Designing a minibinder for a TNase-like protein

A binder at this site has to solve two chemical problems at once. An exposed strand offers backbone groups that need well-aligned hydrogen-bond partners, while the proline-rich loop beside it has few hydrogen-bond donors and offers mostly nonpolar surface. The site belongs to a TNase-like domain-containing protein from Alphaproteobacteria, and our binder has 86 residues. All structures here are models of target and binder together, and all binding outcomes are predicted from them, not measured.

The target sequence: MIRTMAGATIAALAVAGLATTAAARRYQPPSSPLPIAATTGVPTSIHDGDTFRFGKLRVRVWGIDAPELETQFGPAARAQLVQLVADRRVTCRDTGKRNHDRIVAQCWNWQGIDLAAAMTRTGWAVNWSTFSHGRYLADQQAAQRERRGVFAYGVQPWR

The starting binder: MEIFKLQLEFDGIQVTAYVLAENLEEGEKKLKAFVEEYKPYSEDIKYEVELFNDKEYLKEKLEKAIDLASDYYKENIKKILKFIDK

This is the structural model for those sequences.
């Protein structure tokens, strides 16, 4: 039972993170040291292999890139994420990064499986080292060695 | 300075966040700005703000999160961690 709490008033510490464009400022809140937020719920739709929704809230899975839905391997990548989620609860840790109107988050399914790791290990996403700092590279290399997912078709990592 | 916890819920979605503030009034203001980001997603957002005392729990969560955070958020996380370690 969560109640709406009224009452809000002031304070802010030094706020100077708004040297960016208006769009970038909108997606990276400028004014306060916000902690990492955890979001838990049952995804209401899965768009592709690295994007899903909690209602209107769009989530981009951190650290990986999956084939776009409209491409040859998009539907299979989406299907893999659908299987990993299995219409059950997903917990996401918000990184504070924003991609357009999506929160960028590390997410785990109800079994505690890191969705990015599993998508990469099955060969339906690739490690995006710029953002992941190599976190999913071992999963990708395993998928390459075992010719899983896109790697069964000779695809080379695109990130 | 104290740590305040936000518990936010809408449409079966639960969001938990933390902020450093001088008092409850300041904490609520900071967290209300964060809640405003979620208002486009639901007409029925419920939230609670309260003093949070379990610093060791929060420290563990922030230490796991800092490497994932944008550079912008890393400085904010470091400030909270410094406060906890004081």
């Amino acid at each position: 039972m969560i109640r709406t709490m009224a009452g809000a008033t002031i304070a802010a510490l030094a706020v100077a993170g708004l040297a960016t464009t208006a769009a970038a400022r909108r997606y990276q809140p400028p004014s306060s040291p916000l902690p990492i937020a955890a979001t838990t719920g049952v995804p209401t739709s899965i768009h592709d292999g690295d994007t899903f929704r909690f209602g209107k809230l769009r989530v981009r899975v951190w650290g990986i890139d999956a084939p776009e839905l409209e491409t040859q391997f998009g539907p299979a990548a989406r299907a893999q994420l659908v299987q990993l989620v299995a219409d059950r609860r997903v917990t996401c840790r918000d990184t504070g990064k924003r991609n357009h109107d999506r929160i960028v988050a590390q997410c785990w399914n109800w079994q505690g499986i890191d969705l990015a790791a599993a998508m990469t290990r099955t060969g339906w996403a690739v490690n995006w080292s710029t953002f992941s700092h190599g976190r999913y590279l071992a999963d990708q290399q395993a998928a390459q060695r075992e010719r899983r997912g896109v790697f069964a078709y000779g695809v080379q990592p695109w990130r | 300075m104290e740590i305040f916890k936000l518990q936010l819920e809408f449409d079966g979605i639960q969001v938990t966040a933390y902020v450093l503030a001088e008092n409850l009034e300041e904490g609520e203001k900071k967290l209300k700005a964060f809640v405003e980001e979620y208002k486009p997603y639901s007409e029925d957002i419920k939230y609670e703000v309260e003093l949070f005392n379990d610093k060791e729990y929060l420290k563990e969560k922030l230490e796991k999160a800092i490497d994932l955070a944008s550079d912008y958020y890393k400085e904010n996380i470091k400030k909270i961690l410094k406060f906890i370690d004081k």

At the outset, the binder's second strand pairs with the target's backbone, Gln14 with Thr40 and Thr16 with Ala38. Its first helix lies against target Leu34, Ala37, Lys56 and Leu57. Its second and third helices, with the loop between them, reach the target's Thr95 region and proline-rich loop. Each mutant is compared with the working design, the best sequence so far.

We begin with A17M. Binder Ala17 sits on the pairing strand, against target Ala37. Computed binding goes down. The mutant cannot be placed reliably on the target, so its contacts are unknown, but methionine may need more room than the paired strands allow.

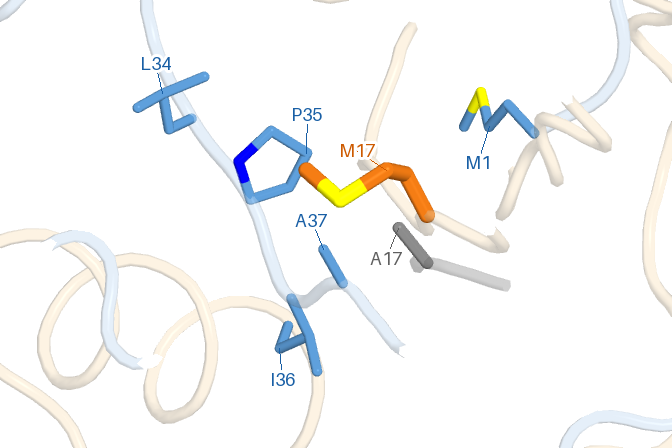
A17M near target Leu34, Pro35 and Ala37, with the old side chain gray, the new one orange and the target's residues blue. Only one of the repeated predictions is pictured each time, with dashes for its possible hydrogen bonds; the text goes by what most predictions agree on, which may be fewer bonds.

Q14I changes the binder residue whose backbone is hydrogen-bonded to target Thr40. Computed binding stays about level, and the mutation is not kept. The pose is uncertain, but a backbone bond does not require glutamine, and isoleucine is comfortable in strands.

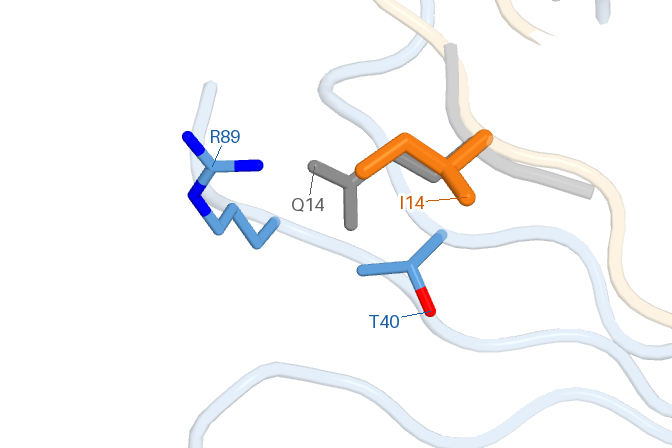
Q14I beside target Thr40 and Arg89.

In V15W+K46N+S70W, binder Val15 starts against target Thr39, and binder Lys46 has no lasting contact. Binder Ser70, in a loop, pairs its backbone with target Thr95 and touches target Lys97. The mutant is expected to be a weaker binder. No dependable pose emerges. Either tryptophan could crowd a spot where the backbones run close together, though we cannot separate the three mutations.

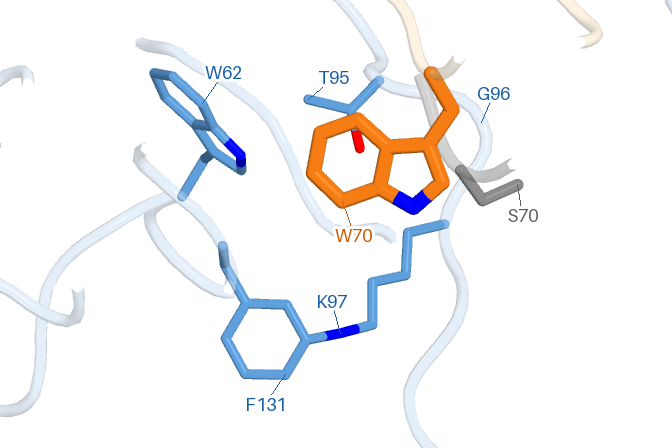
S70W among target Trp62, Thr95, Gly96 and Lys97.

Now take I13R+Y18S+L68K. On the binder's pairing strand, Ile13 rests on target Phe54 and Tyr18 grazes target Pro33 to Pro35. Leu68, on its second helix, meets target Trp62, Thr95 and Gln106. Computed binding goes down, and the binder's position becomes unclear. Burying a charge is costly, so putting arginine and lysine at two hydrophobic contacts is a plausible cause.

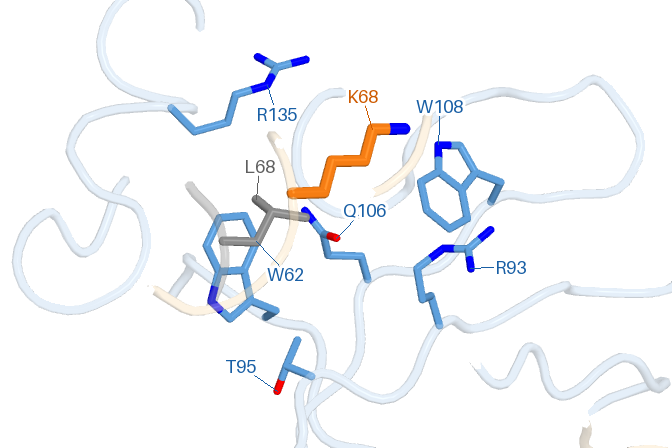
L68K near target Trp62, Thr95, Gln106 and Arg135.

V15A+K30E+Y73F alters three parts of the binder: Val15 on target Thr39, Lys30 just reaching target Ser32 and Pro33, and Tyr73 on target Thr95 and Gly96. We expect a weaker binder. The model is too uncertain to give contacts. Alanine may leave a gap over the threonine, but the charge reversal and the missing hydroxyl are also candidates.

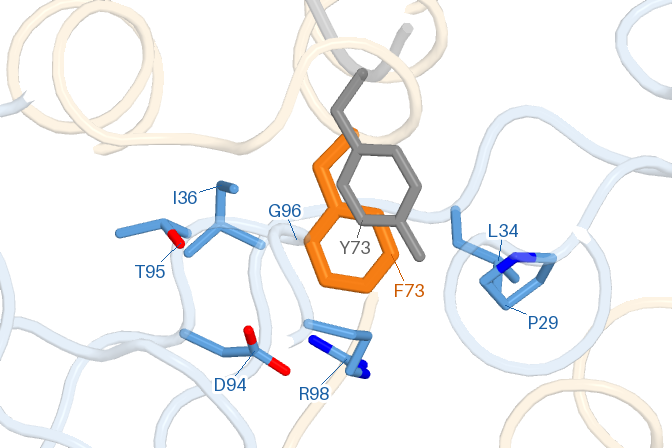
Y73F laid onto the working design's pose, near target Asp94, Thr95 and Gly96.

Consider Q14E+L68F+N76D. Binder Gln14 pairs with target Thr40, binder Leu68 lies in the target's Trp62 patch, and binder Asn76, on the third helix, touches target Pro33. Computed binding is essentially unchanged, so the starting sequence remains the working design. In a shifted pose, Glu14 keeps the backbone bond and adds a salt bridge to target Arg89. Phe68 contacts target Trp62, Gln106 and Arg135, while Asp76 and binder Tyr73 meet target Pro35. New contacts need not bring a net gain, perhaps because charged groups must shed water to form them.

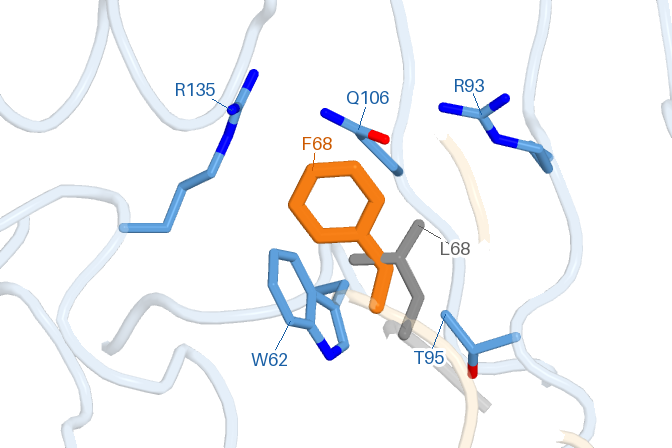
L68F with target Trp62, Gln106 and Arg135.

Y72F+Y73F removes two hydroxyls from the binder's third helix. Tyr72 lies on target Pro29 and hydrogen-bonds to the backbone of target Pro30, and Tyr73 covers target Thr95 and Gly96. Computed binding holds roughly steady, and neither mutation is retained. Although the pose is unresolved, this suggests that both hydroxyls are dispensable here, making Y73F a less likely cause of the earlier decline.

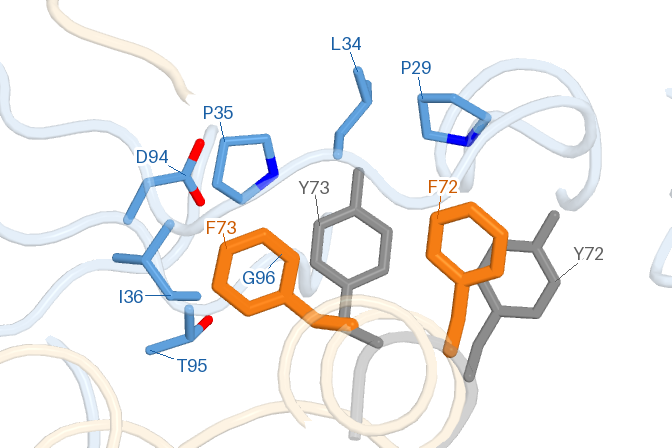
Y72F+Y73F laid onto the working design's pose, near target Pro29, Pro35, Thr95 and Gly96.

With G12Q+A17Y+F34M we change binder Gly12, a loop residue skimming target Thr40, Gly41 and Arg89, together with binder Ala17 on target Ala37 and binder Phe34 on target Leu34 and Ala37. This mutant is expected to be a weaker binder, and it has no trustworthy placement. Crowding at position 17 would agree with the methionine result, although losing the flexible glycine or the aromatic ring could also matter.

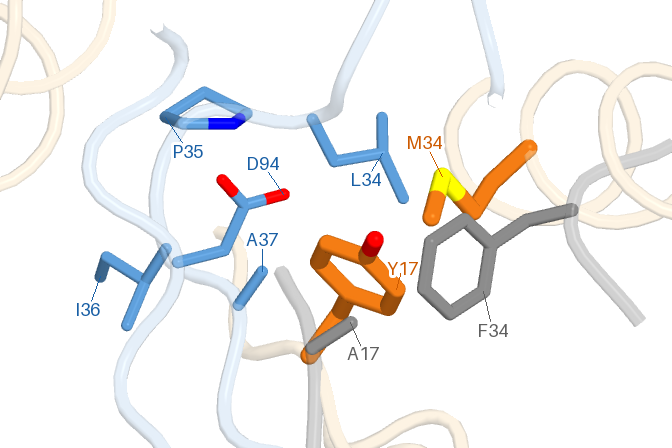
A17Y+F34M beside target Leu34, Pro35 and Ala37.

E37T+E48S replaces two binder glutamates. Glu37, on the first helix, only brushes target Pro29, and Glu48, on the third strand, has no persistent contact. Computed binding goes up, and this becomes the working design. The pose shifts, yet neither new residue holds a steady contact, so the contacts do not explain the gain.

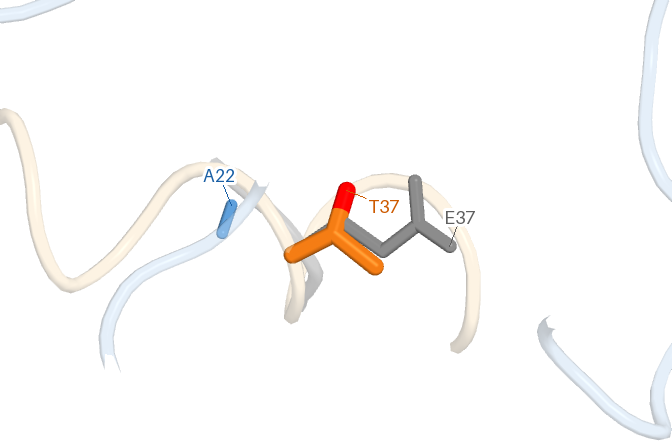
E37T near target Ala22, with the earlier binder laid onto the new pose.

A17M returns in this new background, where binder Ala17 touches both Pro35 and Ala37 of the target. Computed binding goes down again, with no reliable pose. The same single mutation doing harm in two backgrounds strengthens the inference that space here is tight.

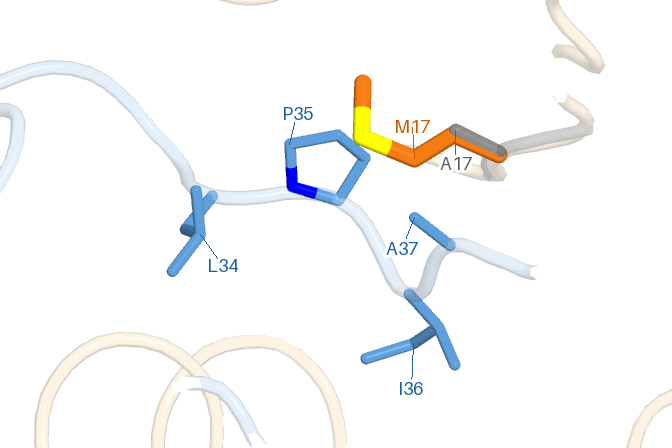
A17M laid onto the working design's pose, against target Pro35 and Ala37.

N76Q lengthens a binder side chain by one methylene. In the working design, Asn76 hydrogen-bonds to the backbone of target Leu34. The mutant is expected to be a much stronger binder, and we carry it forward. Gln76 now lies against target Pro35. Binder Tyr38 and Tyr41 gain contact with target Pro30, and binder Tyr72 trades a hydrogen bond to the backbone of target Ser32 for contact with target Pro33. The shorter aspartate also reached Pro35, in a mutant with no net gain, so that contact alone is probably not the explanation. Neutral glutamine, which suits helices well, may let the whole proline-rich loop settle better against the binder.

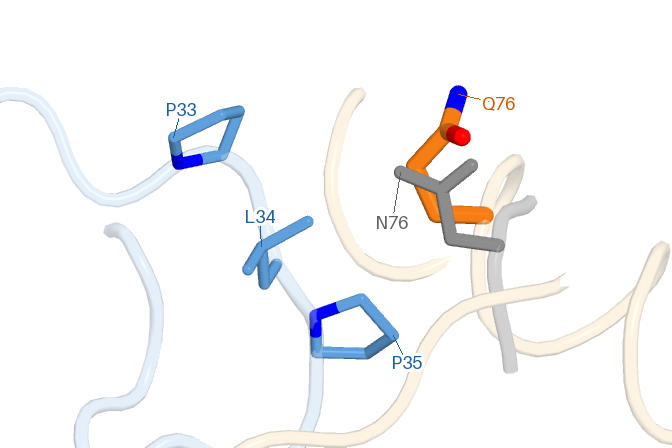
N76Q beside target Pro33, Leu34 and Pro35.

Next comes L6T+Y41H+K64R. Binder Leu6 and Lys64 lightly touch target Leu34 and Arg93, respectively. Binder Tyr41, on the first helix, contacts target Pro30, Lys56 and Leu57 and hydrogen-bonds to the backbone of target Gln28. Computed binding goes down sharply. In the altered pose, neither Thr6 nor His41 keeps a contact, and Arg64 remains marginal. Binder Tyr38 gains a hydrogen bond to target Asp94 and binder Ser70 meets target Lys97, but the binder's contacts from Val19 to Leu34, Tyr38 to Pro30 and Gln76 to Pro35 disappear. Losing the well-connected tyrosine is the likeliest cause, though it is not tested alone.

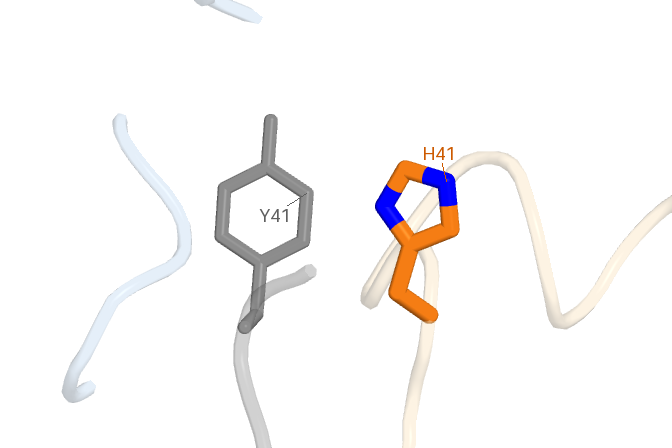
Y41H with the earlier binder laid onto the new pose, where no target residue is near enough to draw.

P40Q acts on the binder's first helix, where Pro40 makes only glancing contact with target Lys56. The prediction is a stronger binder, which becomes the working design. Gln40 itself just reaches target Tyr27 and Lys56. As the pose moves, binder Ile13 gains target Gly41 and binder Tyr47 pairs its backbone with target Met5, while the binder's Ala17 and Tyr38 release target Ala37 and Pro30. Proline lacks a backbone NH, so the benefit may come from a more regular helix.

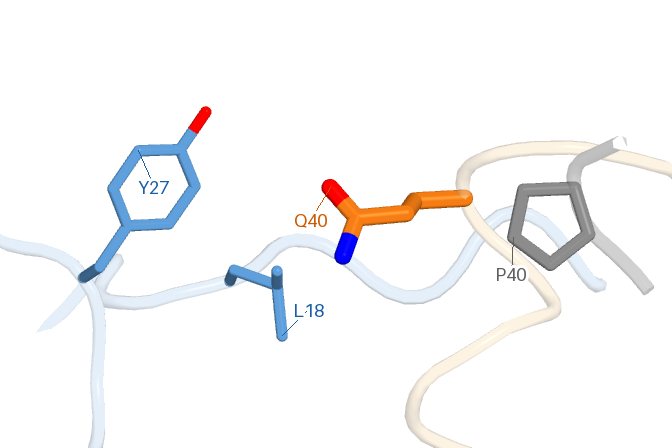
P40Q near target Leu18 and Tyr27.

K32Y changes a residue on the same binder helix that has no regular partner on the target. Computed binding hardly moves, and Lys32 stays. Tyr32 finds no partner either. Contacts with target Gln28 and Pro30 appear elsewhere while those with target Gly41 and Met5 vanish, apparently an even trade.

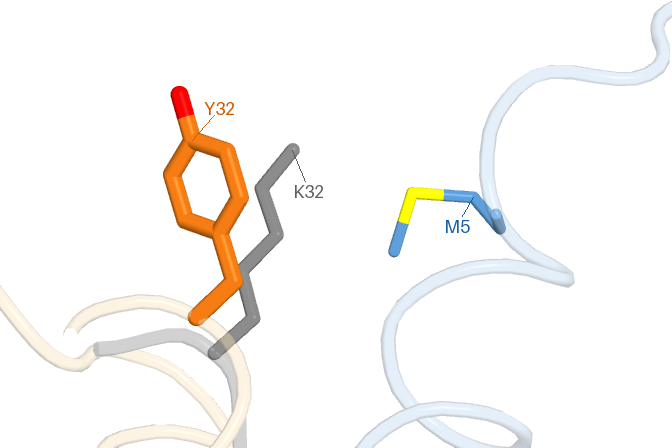
K32Y near target Met5.

In F10P+E28R+Y73S, binder Phe10 grazes target Phe54, and binder Glu28 grazes target Arg3 and Met5. Binder Tyr73 by now contacts target Leu34, Pro35, Asp94, Thr95 and Gly96, and hydrogen-bonds to the Leu34 backbone. We expect a far weaker binder. No convincing pose is found. Serine cannot span the two target loops as an aromatic ring can, but proline in the binder's first strand or arginine near target Arg3 could also contribute.

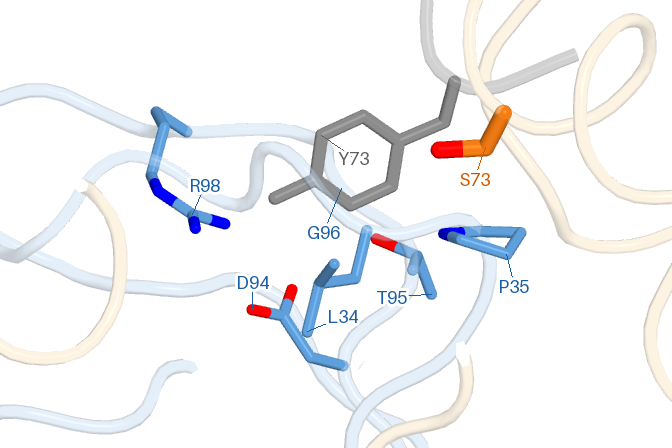
Y73S between target Leu34 and Pro35 and target Asp94 to Gly96.

I45H+S48E concerns binder Ile45, a loop residue at the fringe of target Ala8, and binder Ser48, which rests on target Thr4. Computed binding goes down a long way. Neither new residue keeps a contact. Binder Tyr47 loses its pairing with target Met5 and binder Ile13 leaves target Gly41, although binder Leu31 and Phe34 pick up target Leu34 and Ala37. The same two losses accompanied K32Y harmlessly, so they explain little. Removing Glu48 was part of an earlier gain, which hints that glutamate is unfavorable here, but the histidine may be responsible too.

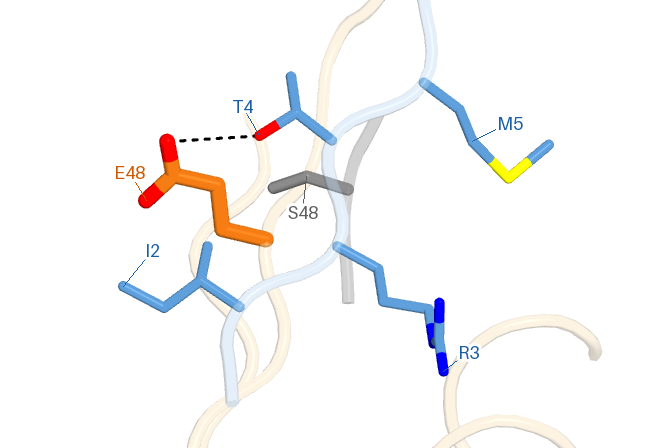
S48E beside target Ile2 to Met5.

K61E+K64E+Y72E adds three acidic side chains to the binder. On its second helix, Lys61 is barely in reach of target Arg93, and Lys64 hydrogen-bonds to that arginine through backbone. Binder Tyr72 lies on target Pro33. Computed binding goes up, and all three mutations are kept. The pose adjusts: Glu61 forms a salt bridge with Arg93, Glu64 only brushes it, and Glu72 lies against target Ser32 and Pro33. Binder Val19, Phe34 and Tyr73 gain target Pro35, Ala37 and Ile36, respectively, while binder Tyr47 and Gln76 lose target Met5 and Pro35. Replacing repulsion with attraction near the arginine is a reasonable explanation, though no mutation is isolated.

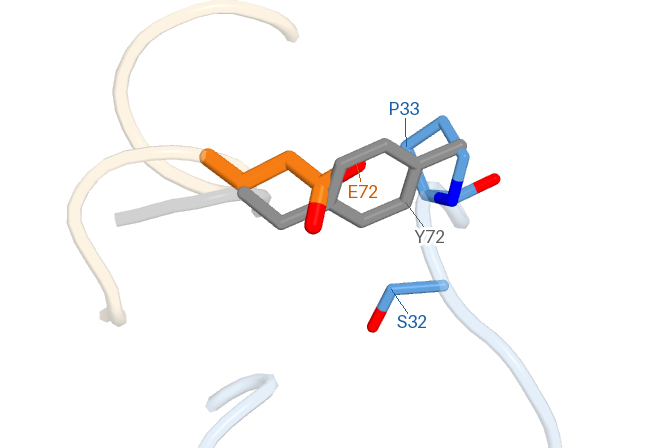
Y72E against target Ser32 and Pro33.

This mutant is the best design overall. It carries E37T+P40Q+E48S+K61E+K64E+Y72E+N76Q, is expected to be a much stronger binder than the start, and has a confidently modeled interface.

Its sequence: MEIFKLQLEFDGIQVTAYVLAENLEEGEKKLKAFVETYKQYSEDIKYSVELFNDKEYLKEELEEAIDLASDEYKEQIKKILKFIDK

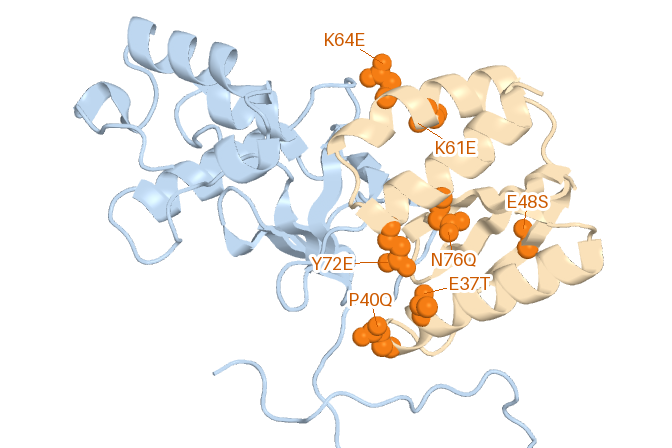
The final complex, with the target pale blue, the binder pale orange and the side chains that differ from the start as orange spheres.

The predictions favor a binder that pairs its backbone with target Thr40, Ala38 and Thr95 through positions 14, 16 and 70. The side chain at 14 seems free to vary, whereas 17 should stay small. Nonpolar residues support the pairing: Ile13 on target Phe54, Val15 on target Thr39, Phe34 on target Ala37, and leucine or perhaps phenylalanine at 68 on target Trp62. Aromatic rings appear to suit binder position 41, over target Lys56 and Leu57, and 73, between target Ile36 and the Thr95 loop.

The clearest single gains in computed binding come from glutamine at binder positions 76 and 40, and the latter ends up hydrogen-bonded to the backbone of target Gln28. With less certainty, since these mutations come in groups, the predictions favor acidic residues facing target Arg93, and argue against charges at binder positions 13 and 68, tryptophan at 15 and 70, glutamate at 48, and smaller side chains at 41 and 73.